The target is the arginine repressor of Alloprevotella tannerae.

Target sequence: MKAPRLDALRVILSNRTSATQADLLRELADAGFSVSQPTLSHDLRSLGAAKIRTREGFQYILPQRDTYQRTVAPEVLPEYLRNSGLAEVRKSGNLLVLHTRPGYARGLAADIDISHMPSVAGTIAGYDTIFVARLDGKTEQELIDDLAELLPALKSIHF

Starting binder sequence: MTAEELKAEETEINGFYSGILGELDDIMDNGPEELKDAALVLFNEVYAILIELDAYYEREYAALQ

Predicted starting complex, target first:
Amino acid sequence: MKAPRLDALRVILSNRTSATQADLLRELADAGFSVSQPTLSHDLRSLGAAKIRTREGFQYILPQRDTYQRTVAPEVLPEYLRNSGLAEVRKSGNLLVLHTRPGYARGLAADIDISHMPSVAGTIAGYDTIFVARLDGKTEQELIDDLAELLPALKSIHF
Amino acid sequence: MTAEELKAEETEINGFYSGILGELDDIMDNGPEELKDAALVLFNEVYAILIELDAYYEREYAALQ
């Protein structure tokens, strides 16, 4: 019953602003799926769900990028994507903004910092976002090239 | 280690960390307002540990094949 349960959970997450796993357990039970909290927690991670604070309170959301990965087993993804957690890249002034899968931001930022890349002045990591500060005198392309040694996916991403 | 032993270990660890997530959820929902942002930070750290444990156990099961 795992696939129907995950489909029900996707619907619940898409249609509601549920705040806690206890709330989600009740909604799954109402949909005919009685599971333990550890099972629900694992299901949420399998879907790539993240917990955030909004104006309405705390809620679980599904990453937009992860939607077309829901039917593909994780082992189908290239190793560097599974392990890096990188989901999206944007630029803003001298910052390169890296969006990660839930929980990956701090680890990835640490990896960037210990690499001592000549184009990187430093990083700041939040929950799912890294600001990478470009060193004065370096180009955006030099920054991308340096980061691409750690994150090969950057070679194919358009800004 | 056998597959049964590995599964028992995974189940115990998931239960432990999922319990912590439940406590942090309760703080975010019912706790003092000044603690709620800190509770979310801790929640996400524990959630990240569980993501890493998922990857760890996936590799250990593959090694038994």

Every structure and every effect reported here comes from computational prediction, not from measurement.

## Mutant 1: position 52

Changing E to M at position 52 is expected to leave affinity about the same, so the starting binder remains the working design. The glutamate only grazes target Y104, while the methionine rests against target G107, a contact that seems to add little.

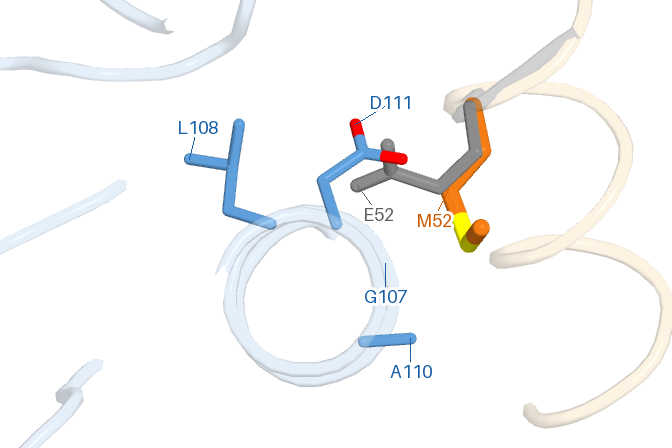
E to M at position 52, with the old side chain in gray, the new in orange, and target G107, L108, A110 and D111 in blue. In every panel, a dashed line is a polar contact in that particular model; a bond that most other predictions lack is treated as absent in the text.

## Mutant 2: position 14

N to D at position 14 has no clear effect on predicted affinity and is not kept. A hydrogen bond to target R45 becomes a salt bridge, and binder S18 gains a hydrogen bond to target S41. The contacts do not explain why this brings no benefit.

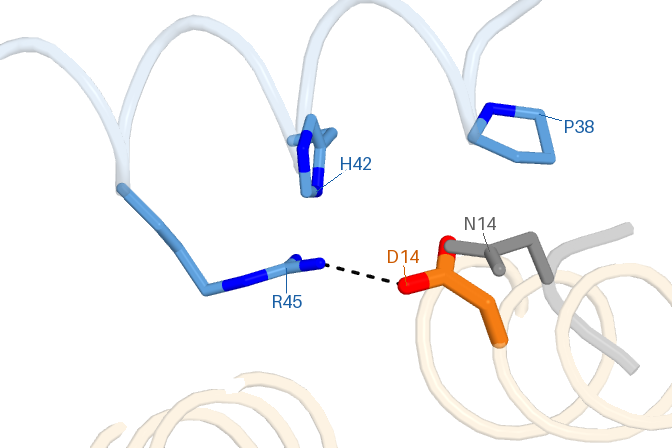
N to D at position 14, with target P38, H42 and R45.

## Mutant 3: position 43

F to L at position 43 is expected to reduce affinity sharply and is dropped. The phenylalanine lies against target K51 and Y60, whereas the mutant cannot be placed reliably on the target. Leucine is also hydrophobic, so the ring's size and flat face probably matter.

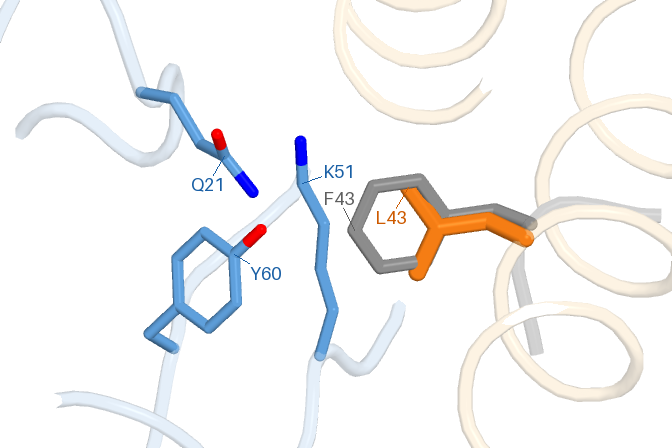
F to L at position 43, with target Q21, K51 and Y60.

## Mutant 4: position 25

With D to N at position 25, a large loss of affinity is expected, and the working design stands. The aspartate touches target T20, hydrogen bonds to the backbone of target Q21 and forms a salt bridge with target K51. Asparagine has nearly the same shape yet yields no dependable complex, which suggests that the negative charge is needed.

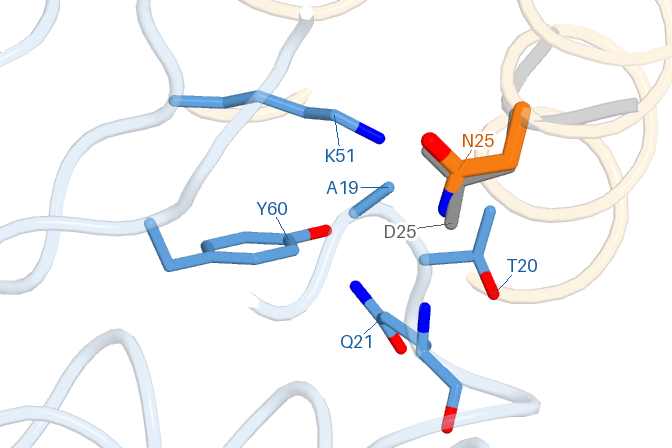
D to N at position 25, overlaid on the earlier pose with target T20, Q21 and K51.

## Mutant 5: positions 21, 45 and 50

Together, L to Y at position 21, E to T at position 45 and L to E at position 50 are expected to enhance affinity, and this becomes the working design. The larger Y21 settles against target Q21 and S41, which leucine only brushes. Binder E50 keeps the packing against target R45 and adds a salt bridge, while binder T45 gives up the salt bridge to target R106.

Among other shifts, binder N44 gains a hydrogen bond to the backbone of target K51, and binder N14 loses its bond to target R45. The new contacts plausibly outweigh those lost, but no single mutation can take the credit.

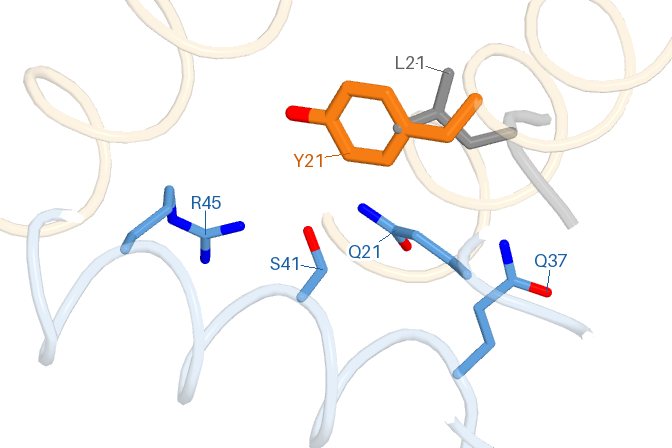
L to Y at position 21, with target Q21, Q37, S41 and R45.

## Mutant 6: positions 40, 43 and 50

L to K at position 40, F to L at position 43 and E to A at position 50 are expected to reduce affinity greatly and are discarded. No reliable pose emerges. The mutation at 43 may suffice, as in mutant 3, but alanine also cannot pair with target R45, and lysine brings positive charge where L40 nestles among target K51, I52, R53 and F58.

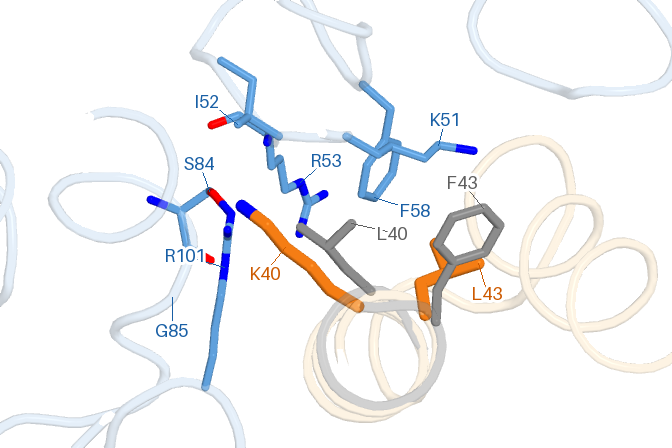
L to K at position 40 and F to L at position 43, overlaid on the earlier pose with target K51, I52, R53 and F58.

## Mutant 7: positions 25, 41 and 45

Predicted affinity falls steeply with D to N at position 25, V to Q at position 41 and T to F at position 45, and none is kept. The mutant's placement is uncertain. Binder V41 and T45 have no stable target contacts to lose, so the missing charge at 25 is the likeliest cause.

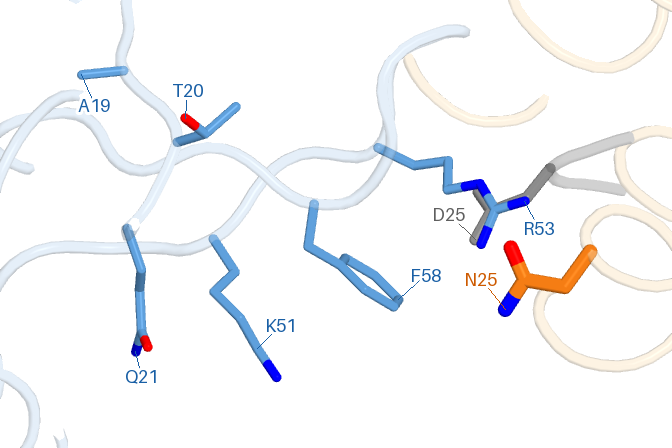
D to N at position 25, with target T20, Q21 and K51.

## Mutant 8: positions 21, 40 and 51

Y to D at position 21, L to R at position 40 and I to R at position 51 are expected to reduce affinity severely, leaving the working design unchanged. Three packing side chains become charged, and no convincing complex forms. The new arginines may be repelled by target K51, R53 and R45, though the effects cannot be separated.

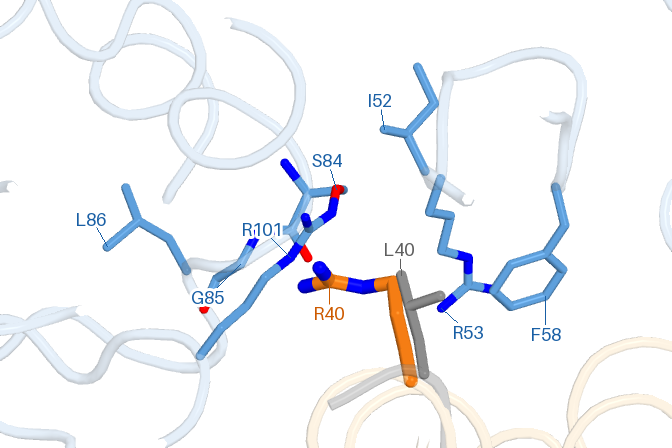
L to R at position 40, overlaid on the earlier pose with target I52, R53 and F58.

## Mutant 9: positions 25, 33 and 40

Much lower affinity is expected from D to S at position 25, E to Q at position 33 and L to Y at position 40, so all are set aside. There is no trustworthy pose to inspect. Removing the binder charges that pair with target K51 and R53 could explain the loss, leaving the tyrosine's role unknown.

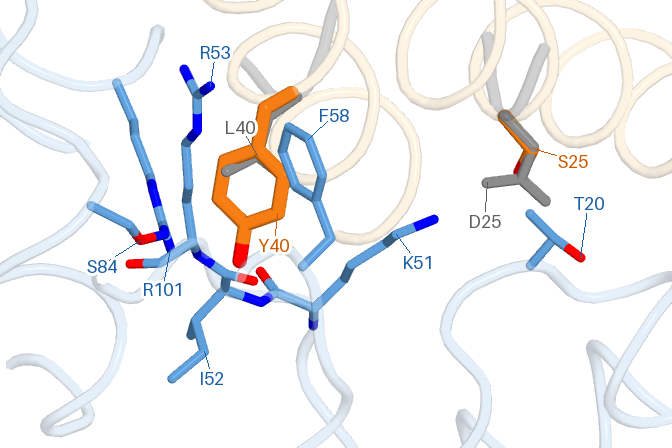
L to Y at position 40 and D to S at position 25, overlaid on the earlier pose with target T20, K51, R53 and F58.

## Mutant 10: positions 40, 47 and 50

Combining L to E at position 40, Y to K at position 47 and E to D at position 50 is expected to reduce affinity heavily, and the mutant is dropped. Its binding mode is unresolved. It probably sacrifices the hydrophobic packing of binder L40 and the hydrogen bonds from binder Y47 to the target backbone, and the shorter aspartate may reach target R45 less easily.

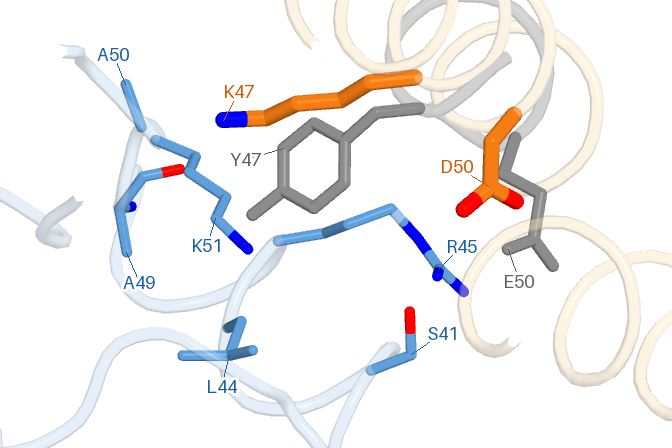
Y to K at position 47 and E to D at position 50, overlaid on the earlier pose with target L44, R45 and A49.

## Mutant 11: position 47

Y to W at position 47 is expected to enhance affinity and joins the working design. Tyrosine hydrogen bonds to the backbone of target L44, R45 and A49. Tryptophan keeps only the bond to A49, still lies against L44 and R45, and shifts the pose. Its broader ring, or the adjusted fit, apparently more than repays the lost hydrogen bonds.

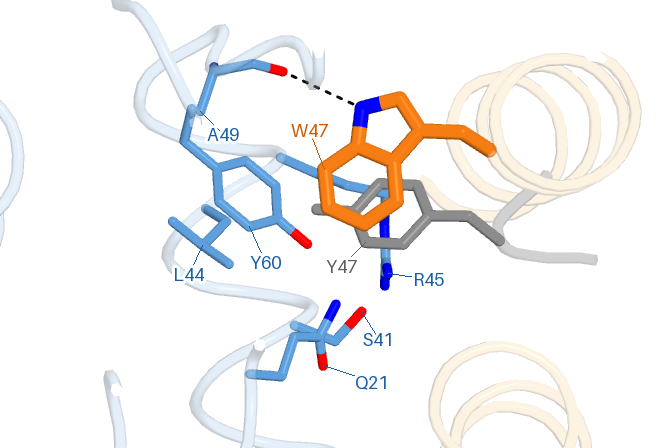
Y to W at position 47, with target L44, R45 and A49.

## Mutant 12: positions 14, 22 and 40

N to F at position 14, G to N at position 22 and L to F at position 40 leave expected affinity essentially level and are not adopted. Binder position 14 stays marginal, N22 hydrogen bonds to target Q37, and F40 meets the same target residues as leucine. Binder S18, Y21 and N44 each lose a contact, so gains and losses may cancel.

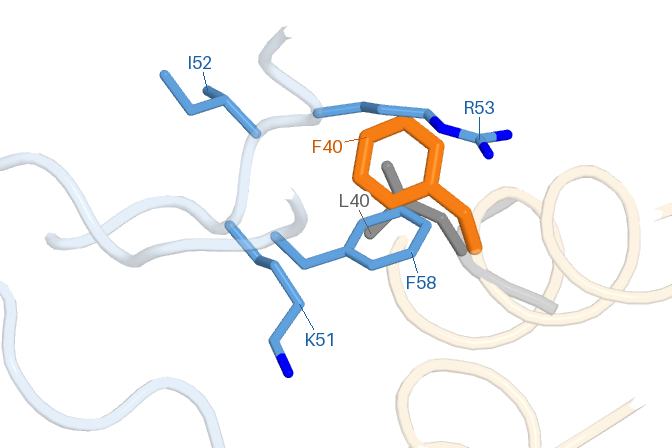
L to F at position 40, with target K51, I52, R53 and F58.

## Mutant 13: positions 22, 54 and 59

G to L at position 22, D to E at position 54 and R to Y at position 59 are expected to reduce affinity and are not kept. Binder L22 now leans on target Q37, E54 retains the salt bridge to target R45 while packing against it and target H42, and position 59 remains off the interface. These added contacts do not account for the decline.

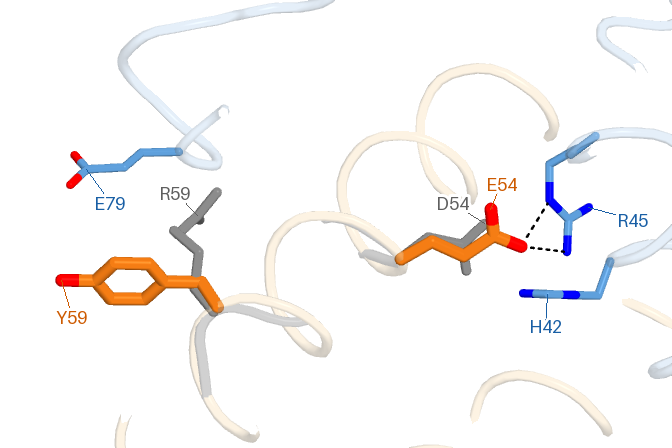
D to E at position 54 and R to Y at position 59, with target H42, R45 and E79.

## Mutant 14: position 52

Little change in affinity is expected from E to F at position 52, and the glutamate stays. Neither side chain holds a lasting target contact, which agrees with mutant 1 in suggesting a peripheral position.

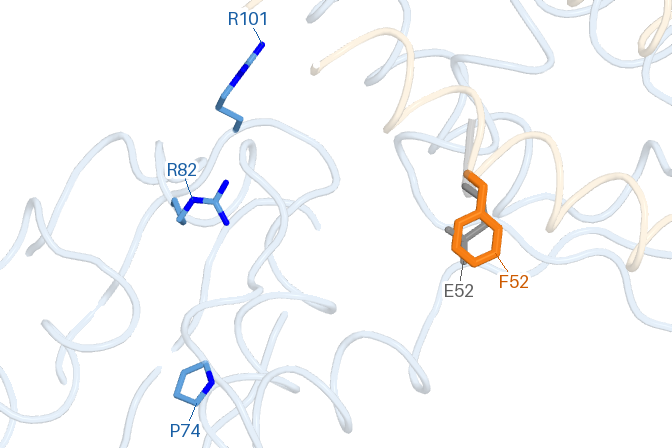
E to F at position 52, with target P74, R82 and R101.

## Mutant 15: position 51

I to S at position 51 is predicted to be roughly neutral for affinity and is not carried forward. Serine gives up most of the isoleucine's contact with target R45, so that packing appears dispensable here.

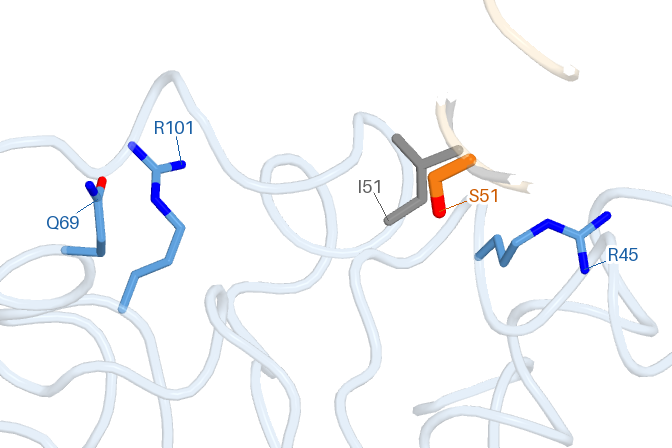
I to S at position 51, with target R45, Q69 and R101.

## Mutant 16: positions 21, 45 and 47

Reverting Y to L at position 21, T to E at position 45 and W to Y at position 47 is expected to reduce affinity markedly, so the working design stands. Binder L21 only skims target Q21 and S41, E45 finds no stable partner, and Y47 recovers its hydrogen bonds to the target backbone. Mutant 11 implicates the loss of tryptophan, and looser packing at 21 may add to it.

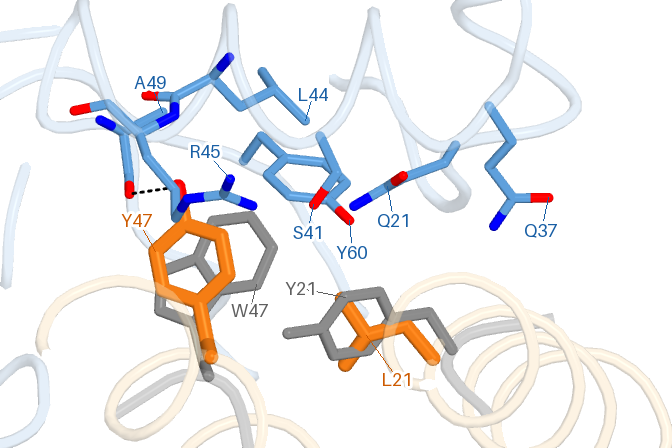
W to Y at position 47 and Y to L at position 21, with target Q21, S41, L44, R45 and A49.

## Mutant 17: positions 25, 37 and 45

D to E at position 25, D to S at position 37 and T to E at position 45 are expected to enhance affinity, and all enter the working design. The longer E25 keeps the aspartate's contacts, adding packing against target K51 and a hydrogen bond to target Y60. Binder S37 trades a salt bridge with target R53 for a hydrogen bond, and E45 pairs with target R106.

Binder F43, N44 and I51 also gain contacts with target Y60, Y127 and Y104 respectively, while Y21 loses its packing on target Q21. Extra reach with the same charge at 25 is a plausible contributor, but it is not tested alone.

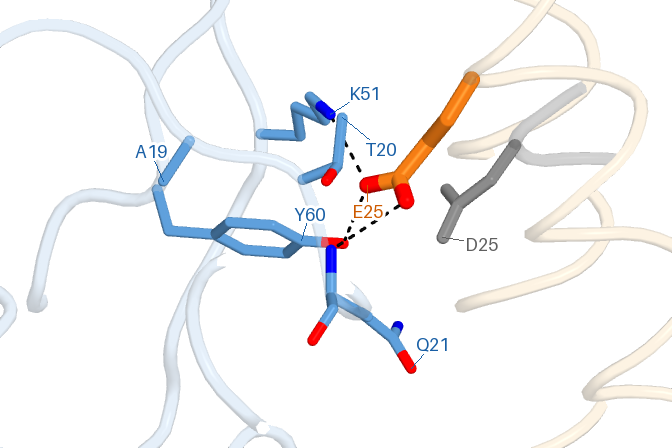
D to E at position 25, with target T20, Q21, K51 and Y60.

## Mutant 18: position 43

F to T at position 43 brings a large drop in expected affinity and is rejected. The binder no longer has a well-defined place on the target. Small, polar threonine presumably cannot cover target K51 and Y60 as the ring does, echoing the result with leucine.

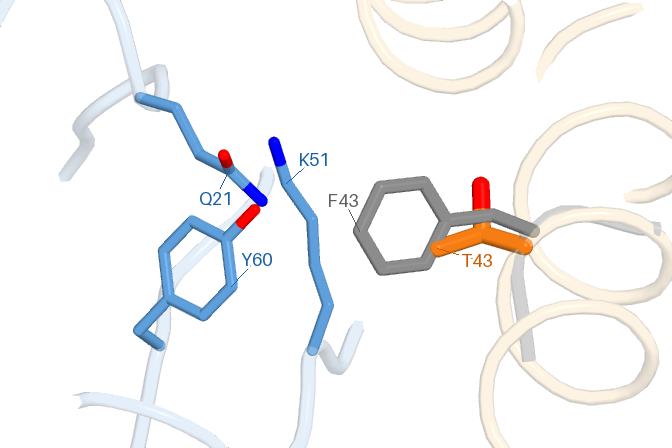
F to T at position 43, overlaid on the earlier pose with target Q21, K51 and Y60.

## Mutant 19: position 54

D to N at position 54 is expected to reduce affinity strongly, so aspartate is retained. The salt bridge to target R45 becomes a hydrogen bond, and a new contact between binder W47 and target S41 does not compensate. With shape almost unchanged, the lost charge is the probable cause.

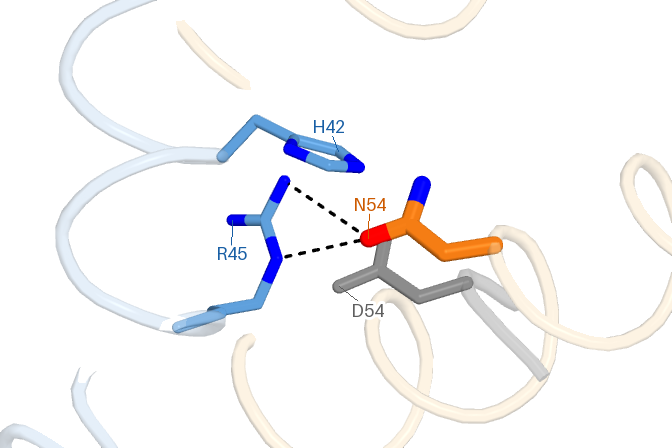
D to N at position 54, with target H42 and R45.

## What the target wants

The best design overall is mutant 17, whose predicted affinity is far above that of the start and whose interface is modelled with confidence. It differs from the starting binder in carrying Y21, E25, S37, W47 and E50.

Final binder sequence: MTAEELKAEETEINGFYSGIYGELEDIMDNGPEELKSAALVLFNEVWAIEIELDAYYEREYAALQ

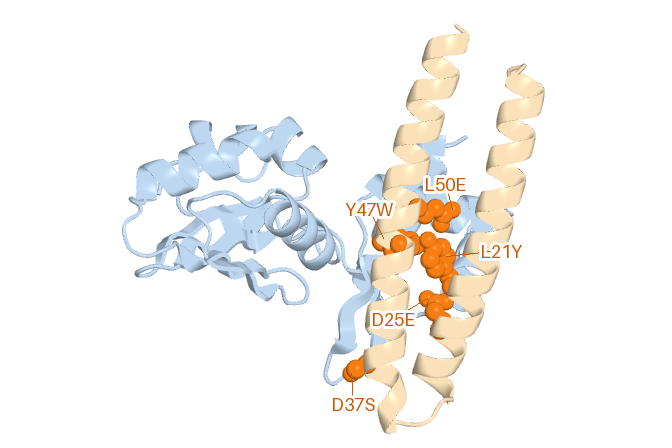
The final complex, with the target in pale blue, the binder in pale orange and side chains that differ from the start as orange spheres.

The predictions favor acidic side chains facing the target's basic ones, supported by aromatic packing. Single mutations give the clearest evidence: a negative charge at binder position 25 for target K51, another at 54 for target R45, phenylalanine at 43 against target K51 and Y60, and tryptophan at 47 against target L44 and R45. Binder Y21, S37, E50 and the choice of glutamate at 25 are favored only in combinations. Position 40 appears to suit leucine or phenylalanine, although its charged and tyrosine replacements fare poorly only alongside other mutations.

The predictions argue against neutralizing binder position 25 or 54 and against replacing the ring at 43 with a smaller side chain. Single mutations at 14, 51 and 52 make little difference, and an added contact does not by itself promise higher predicted affinity.